Scientist: The target is a bacterial alpha/beta hydrolase. Which site are we considering?

Colleague: A surface of helices, loops and an N-terminal strand. All structures and binding outcomes here are computed predictions, not measurements.

Scientist: The target sequence is: MALLDCIPIVEHLERITPEFATQWWHWFFFAQPETPERVILADPDSWYRGDPEAMGTRNHAEWREAMRSPRVVRAMLEDYRAGLIVDRADEEADRAAGRRLTQPLLVLWSTRDDLEQLFGDPLLIWRDWALDARGHGIDSGHHLAEEAPGELTRALVDFLS

The starting minibinder is: GVSREEIEEVVEELVALEASRSRGGAPVPPSPNLDVRIASRPSVRRPRELAAELADARDVDAPRQRGADRFADPFGAGSPIVLVLRPRRSS

Computed backbone of the complex, before any changes:
Amino acid sequence: MALLDCIPIVEHLERITPEFATQWWHWFFFAQPETPERVILADPDSWYRGDPEAMGTRNHAEWREAMRSPRVVRAMLEDYRAGLIVDRADEEADRAAGRRLTQPLLVLWSTRDDLEQLFGDPLLIWRDWALDARGHGIDSGHHLAEEAPGELTRALVDFLS
Amino acid sequence: GVSREEIEEVVEELVALEASRSRGGAPVPPSPNLDVRIASRPSVRRPRELAAELADARDVDAPRQRGADRFADPFGAGSPIVLVLRPRRSS
């Protein structure tokens, strides 16, 4: 199993700082009842800031139709809410019982993004949650696969061979 | 085991996914030789759930909230990719 640019939800929430709250403020906004749906659906173009030139005209039209759908917006919000409530509770229960991932785990992250800066070494964090965790940072920005596909491929080949 | 060519196909799928999040594009198709699952957020439960689904060998390819992941985070922070890599013939 390979993980890119993530740590357990519990570990994020135990490391709340002013910088985290500012840079990832959408986590806390999406947790609010009903208000995110109203704000997003009132003006999806302002909220999502889709770029027709970067997305292409057809993709932008499909994206815009989806983001005006209350069902699609609610599904996105319920995903974040499930993380902050259900997955957090499940992670707390797993930690309390000493349950860890039993599968080999590869942890990779972007060294020029904010994950390590905000939360510390992702590999050290995952070692508390997995029996066999290995991995490293990759010299990339936010889009790890797009910016460093060669390094990602090498890491996956080494892990799976 | 898993070939380098199969892994390169998965990476190309991930490149296309990241491009669709930032610049638009088609959804990433499943790899024919690897079971690939993508999730929008990190969770210990999520990797365990995906691994259990793949162990069932039912070819359930829809991680929770997959449709929202294509458009989910205009700010880009905390949009992790979770890969569950399993050889299709490993049982």

Is binding impaired by the binder mutations p.Val2Tyr, p.Arg45Tyr, p.Gln65Arg and p.Phe71Met?

Colleague: No, predicted binding is about the same. Neither design docks convincingly, so there are no contacts to compare. The start remains the incumbent, the best design so far, on which each new one is built.

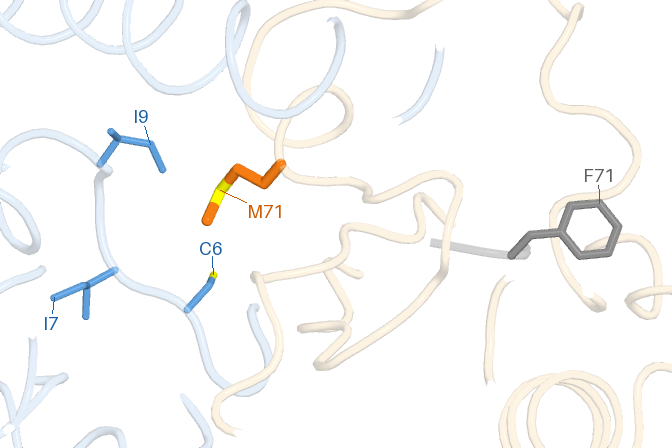
Binder p.Phe71Met near target Cys6, Ile7 and Ile9, with the old binder overlaid on the new pose, the old side chain gray, the new orange and target residues blue. Only one of the repeated predictions is pictured each time, with dashes for its possible hydrogen bonds; the description keeps to bonds found in a majority of the models.

Scientist: Do p.Ala51Val and p.Gly78Ser reduce how well the binder holds on?

Colleague: No, the predicted hold becomes firmer, making this the incumbent. A defined pose appears, with Val51 in the binder's second helix grazing target Leu101, and loop residue Ser78 grazing target Asp113 and His142. Such light contacts hardly explain the gain, and neither mutation can be credited alone.

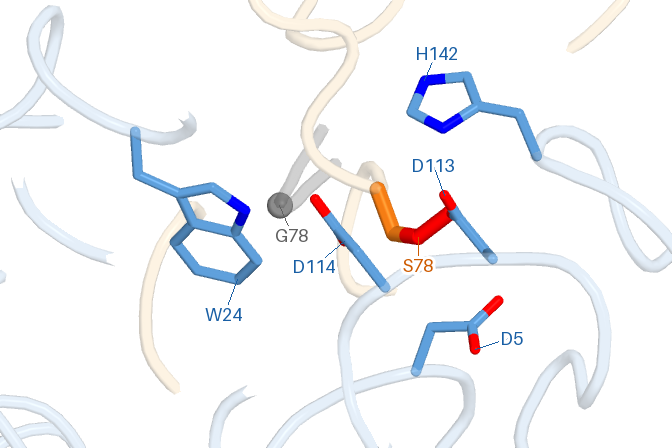
Binder p.Gly78Ser near target Asp113, Asp114 and His142.

Scientist: Do p.Arg45Met, p.Glu49Met, p.Arg70Asp and p.Phe75Trp render the binder less effective?

Colleague: Yes, far less effective in the prediction, with no reliable pose. Binder Arg45 and Phe75 brush target Asp87 and His26 in the incumbent. Removing Glu49 might relieve repulsion from target Asp90, but any benefit is outweighed. The set is dropped.

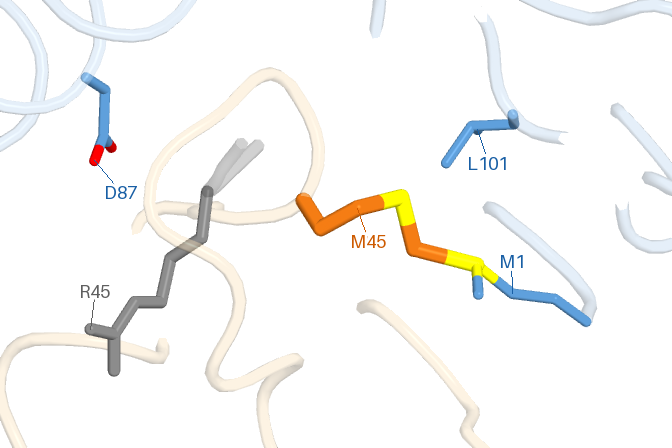
Binder p.Arg45Met with target Met1, Asp87 and Leu101.

Scientist: Is binding impaired by p.Leu34Ile, p.Gln65Glu, p.Phe75Gln and p.Leu85Ile?

Colleague: Yes, predicted binding is severely impaired and the placement becomes uncertain, so the incumbent stays. Both leucines sit in binder strands beside target Leu160, and Phe75 skims target His26. Altered branching or the lost aromatic ring could be responsible.

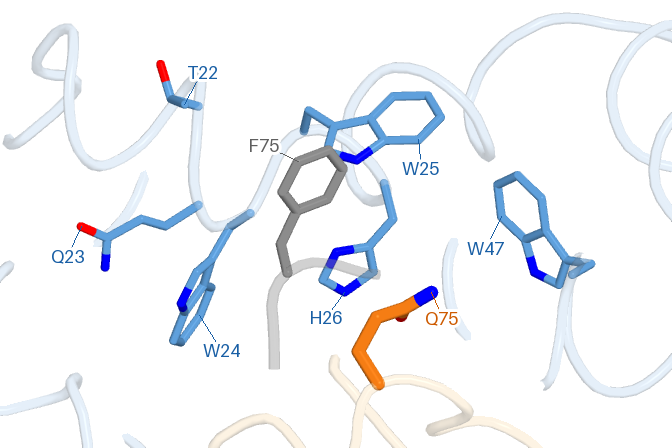
Binder p.Phe75Gln overlaid on the earlier pose, near target Gln23, His26 and Trp47.

Scientist: Does p.Ala72Pro alone loosen the hold?

Colleague: Yes, the predicted hold is greatly reduced, and the mutation is not kept. Ala72, in a binder loop, lightly meets target Tyr48, whereas the proline design has no settled pose. Proline restricts the backbone, which this version of the binder may not tolerate.

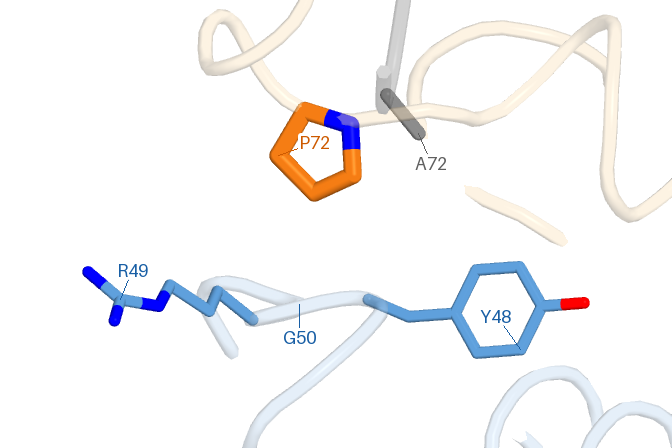
Binder p.Ala72Pro near target Tyr48, Arg49 and Gly50.

Scientist: Do p.Ala19Gly, p.Phe71Gln and p.Ala72Leu make the binder less effective?

Colleague: Yes, it is predicted to be much less effective and cannot be placed reliably, so the incumbent stands. Ala19, in the binder's first helix, grazes target Met55, Asn59 and Glu146. Glycine might destabilize that helix, though either loop mutation could also matter.

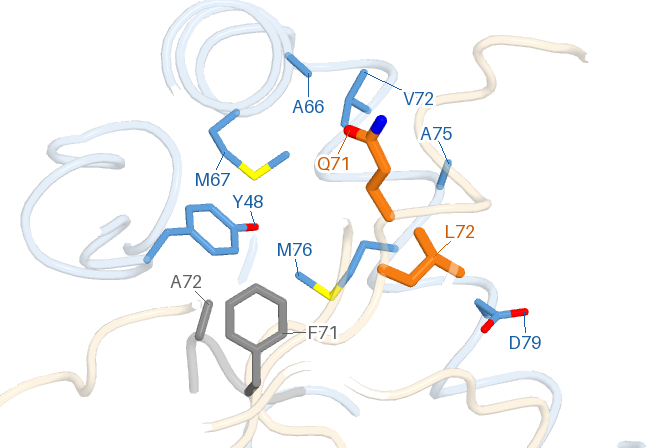
Binder p.Ala72Leu and p.Phe71Gln overlaid on the earlier pose, near target Tyr48, Val72 and Met76.

Scientist: Is binding impaired by p.Arg4Val, p.Val11Arg and p.Arg48Lys?

Colleague: Yes, heavily impaired in the prediction, with no dependable pose, and all are discarded. In the incumbent, Arg4 rests on target Val157, Arg48 brushes target Asp94, and Val11 nestles against target Pro149, Leu152 and Thr153. A long, charged arginine plausibly suits that last, largely nonpolar patch poorly.

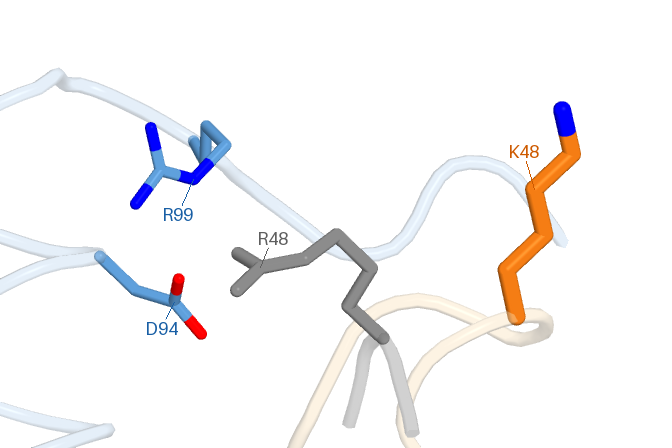
Binder p.Arg48Lys overlaid on the earlier pose, near target Asp94 and Arg99.

Scientist: Do p.Arg21Asn, p.Pro27Ile, p.Val44Met and p.Ala72Pro weaken the hold?

Colleague: No, the modelled hold is firmer, and this becomes the incumbent. Where binder Val44 meets target Cys6 and Trp126, the longer Met44 reaches target Glu91, Leu101, Trp126 and Trp129, with a backbone hydrogen bond to that glutamate. Pro72 settles against target Trp63, Ala66, Met67 and Val72. Asn21 keeps target Met55 but loses target His143 and the Glu146 salt bridge, while Ile27 makes no lasting contact. Added hydrophobic packing may explain the gain, and the proline's effect seems to depend on the accompanying mutations.

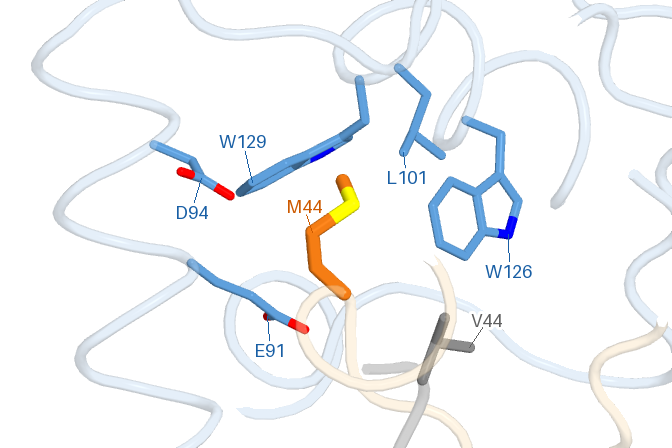
Binder p.Val44Met near target Glu91, Leu101, Trp126 and Trp129, with the old binder overlaid on the new pose.

Scientist: Do p.Val11Ile, p.Arg41Tyr and p.Arg45Ala render the binder less effective?

Colleague: No, about equally effective as predicted, so the incumbent stays. Ile11 keeps valine's partners. The arginines' salt bridges to target Asp79, Asp87 and Asp90 disappear, perhaps offset by binder Pro42 meeting target Asp79 and Tyr80, and binder Val82 meeting target Met1.

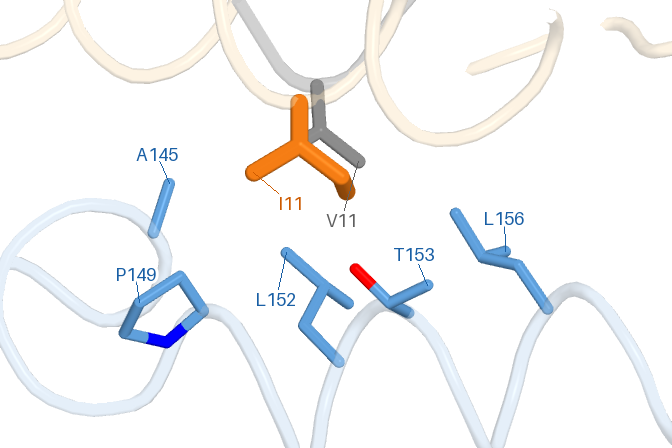
Binder p.Val11Ile near target Pro149, Leu152 and Thr153.

Scientist: Is binding impaired by p.Arg4Lys, p.Phe71Thr and p.Ile81Phe?

Colleague: Yes, predicted binding falls sharply, no clear pose remains, and the set is rejected. The incumbent's Arg4 lies against target Thr153 and Val157, its Phe71 covers target Ala75, Met76 and Asp79, and its Ile81 pairs backbones with target Leu4. Threonine may cover too little, or phenylalanine may crowd the strand pairing.

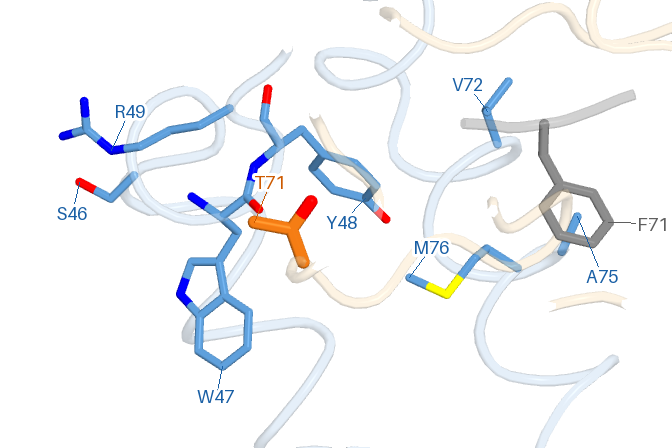
Binder p.Phe71Thr overlaid on the earlier pose, near target Val72, Ala75 and Met76.

Scientist: Does p.Leu14Val reduce the hold?

Colleague: No, the predicted hold tightens, giving a new incumbent. In the binder's first helix, leucine only skims target Ala145 and Leu152, while valine sits snugly on that alanine. The shorter side chain may let the helix seat better. Elsewhere, binder Pro74 meets target Met76, and binder Arg46 gains a salt bridge to target Asp94, though near target Arg99's like charge.

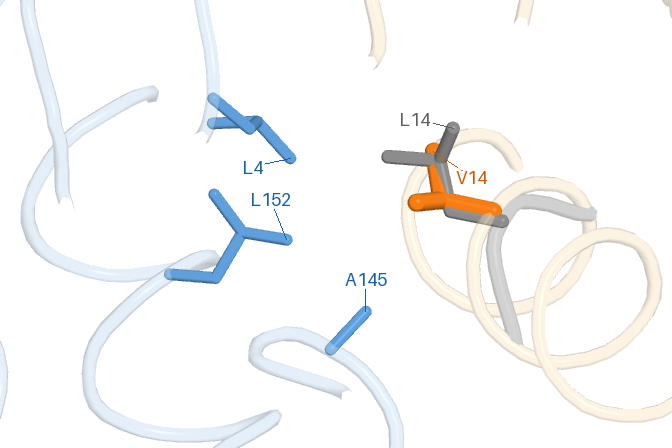
Binder p.Leu14Val near target Leu4, Ala145 and Leu152.

Scientist: Do p.Asn21Arg, p.Gly25Ala and p.Pro29His make the binder less effective?

Colleague: No, it is expected to be similarly effective, and the incumbent remains. Arg21 adds packing against target Trp63 and His143 and a salt bridge to target Glu146, while the other two loop positions make no consistent contact. The contacts don't explain the lack of gain.

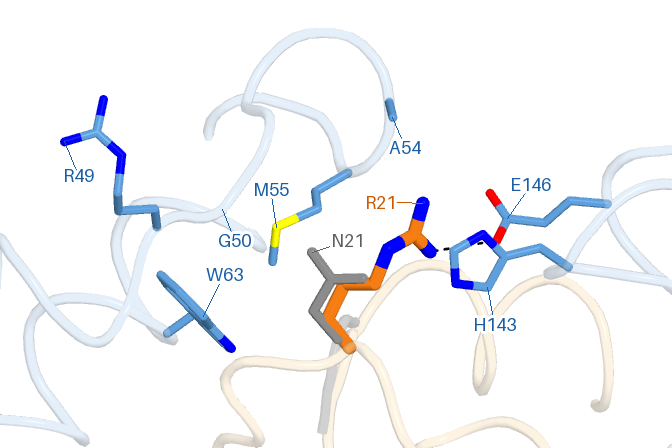
Binder p.Asn21Arg near target Met55, Trp63, His143 and Glu146.

Scientist: Is binding impaired by p.Asn21Arg with p.Pro47Ala and p.Leu83Ile?

Colleague: Not at all; predicted binding is enhanced, and this is the new incumbent. Arg21 makes those same contacts. Ala47 keeps target Met1 but loses target Leu101, and Ile83 keeps its backbone hydrogen bond to target Ala2 while shedding packing. Binder Arg41 gains a salt bridge as Arg46 loses one. Since Arg21 also appears in the preceding tie, it cannot simply take the credit.

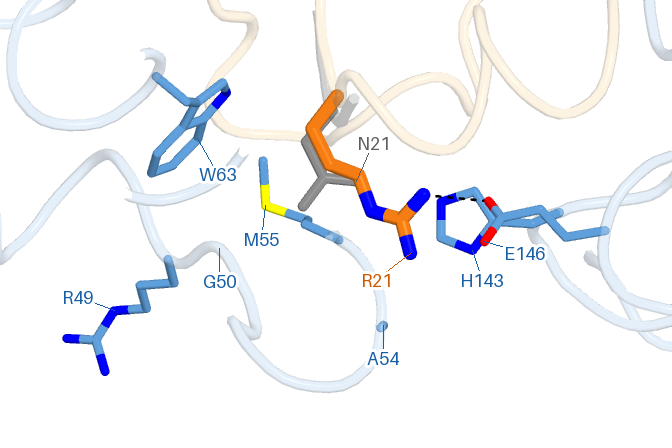
Binder p.Asn21Arg with target Met55, Trp63, His143 and Glu146.

Scientist: Do p.Arg23Glu and p.Phe75His weaken the hold?

Colleague: No, the computed hold is essentially unaffected, and the incumbent stays. Glu23 gives up a hydrogen bond to target Tyr80 and turns a salt bridge with target Asp79 into a like-charge encounter. His75 leaves target His26, Phe30 and His142, merely grazing target Gln23. Binder Met44 regains target Trp126, but the contacts hardly explain this tolerance.

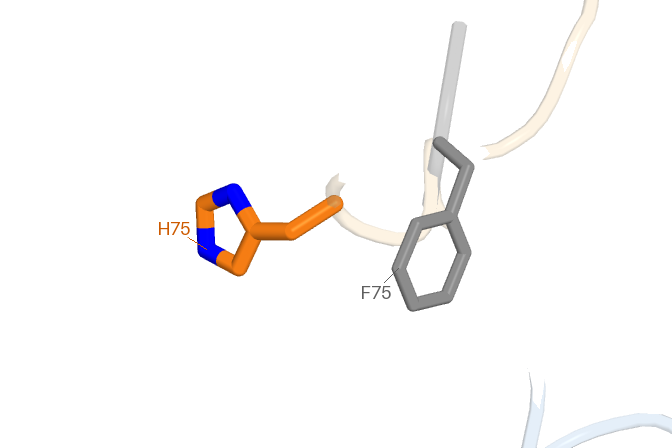
Binder p.Phe75His, with the old binder overlaid on the new pose and no target residue close enough to draw.

Scientist: Do p.Glu12Arg, p.Ala26Glu and p.Leu85Ile render the binder less effective?

Colleague: No, more effective by prediction, so this becomes the incumbent. Binder positions 12 and 26 have no persistent partner, and Ile85 rests on target Leu160 as leucine does. The benefit may be indirect: binder Met44 picks up target Pro8 and Trp126, and binder Arg48 reaches target Leu101, although binder Arg41 loses its salt bridges.

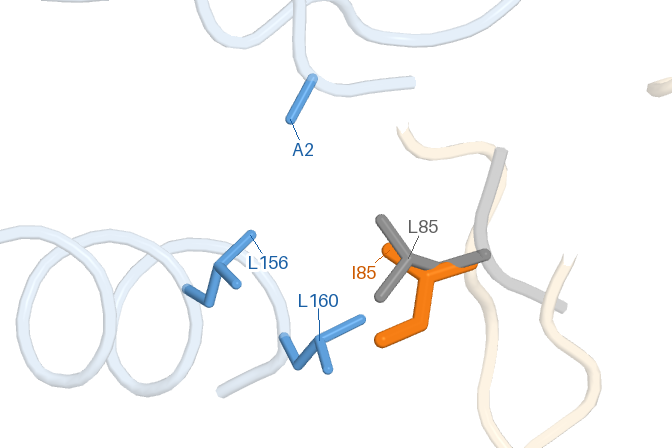
Binder p.Leu85Ile near target Ala2, Leu156 and Leu160.

Scientist: Is binding impaired by p.Glu13Leu, p.Pro29His and p.Ile85Leu?

Colleague: No, predicted binding is preserved, leaving the incumbent in place. Binder positions 13 and 29 make no regular contact. Leu85 only brushes target Leu156 and Leu160, but binder Pro87 now leans on the latter, possibly compensating.

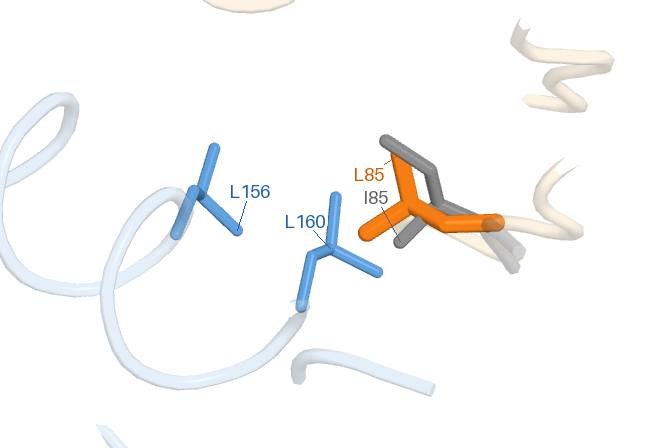
Binder p.Ile85Leu near target Leu156 and Leu160.

Scientist: Which design is best overall?

Colleague: The one completed by p.Glu12Arg, p.Ala26Glu and p.Leu85Ile. It is predicted to bind far better than the start, with a confidently modelled interface. Its sequence is: GVSREEIEEVVREVVALEASRSRGGEIVPPSPNLDVRIASRPSMRRARELVAELADARDVDAPRQRGADRFPDPFGASSPIVIVIRPRRSS

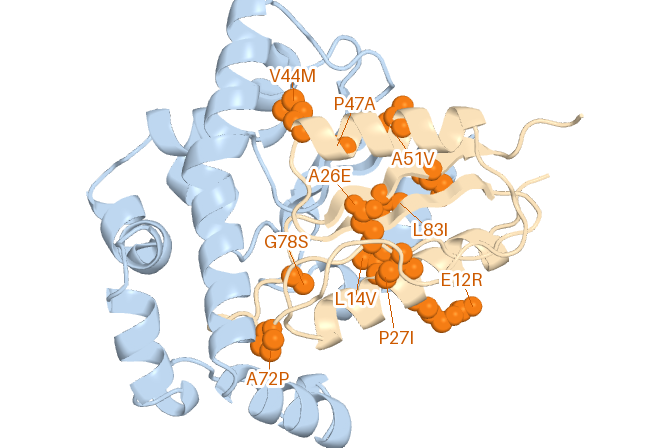
The final complex, with the target pale blue, the binder pale orange and side chains that differ from the start as orange spheres.

Scientist: What does this target want from a binder?

Colleague: The predictions favor an aliphatic face on the binder's first helix: Ile7, Val11, Val14 and Val15 against the target stretch from Ala145 to Leu160, with valine preferred over leucine at 14. Nearby, binder Glu18 hydrogen-bonds to the target backbone, and Arg21 pairs with target Glu146.

They also favor a long, flexible Met44 against target Trp126 and Trp129, with binder Arg45 and Arg48 facing target Asp90 and Asp94, though several salt bridges appear dispensable. The rings of binder Phe71, Pro72 and Pro74 cover the surface around target Tyr48 and Met76. A beta-branched binder strand, Ile81 to Ile85, pairs with the target's N-terminal strand.

The predictions argue against proline at binder position 72 without its companion mutations. Charge at 11, glycine at 19, polar residues at 71 and an aromatic ring at 81 also look risky, although each appears only alongside other mutations.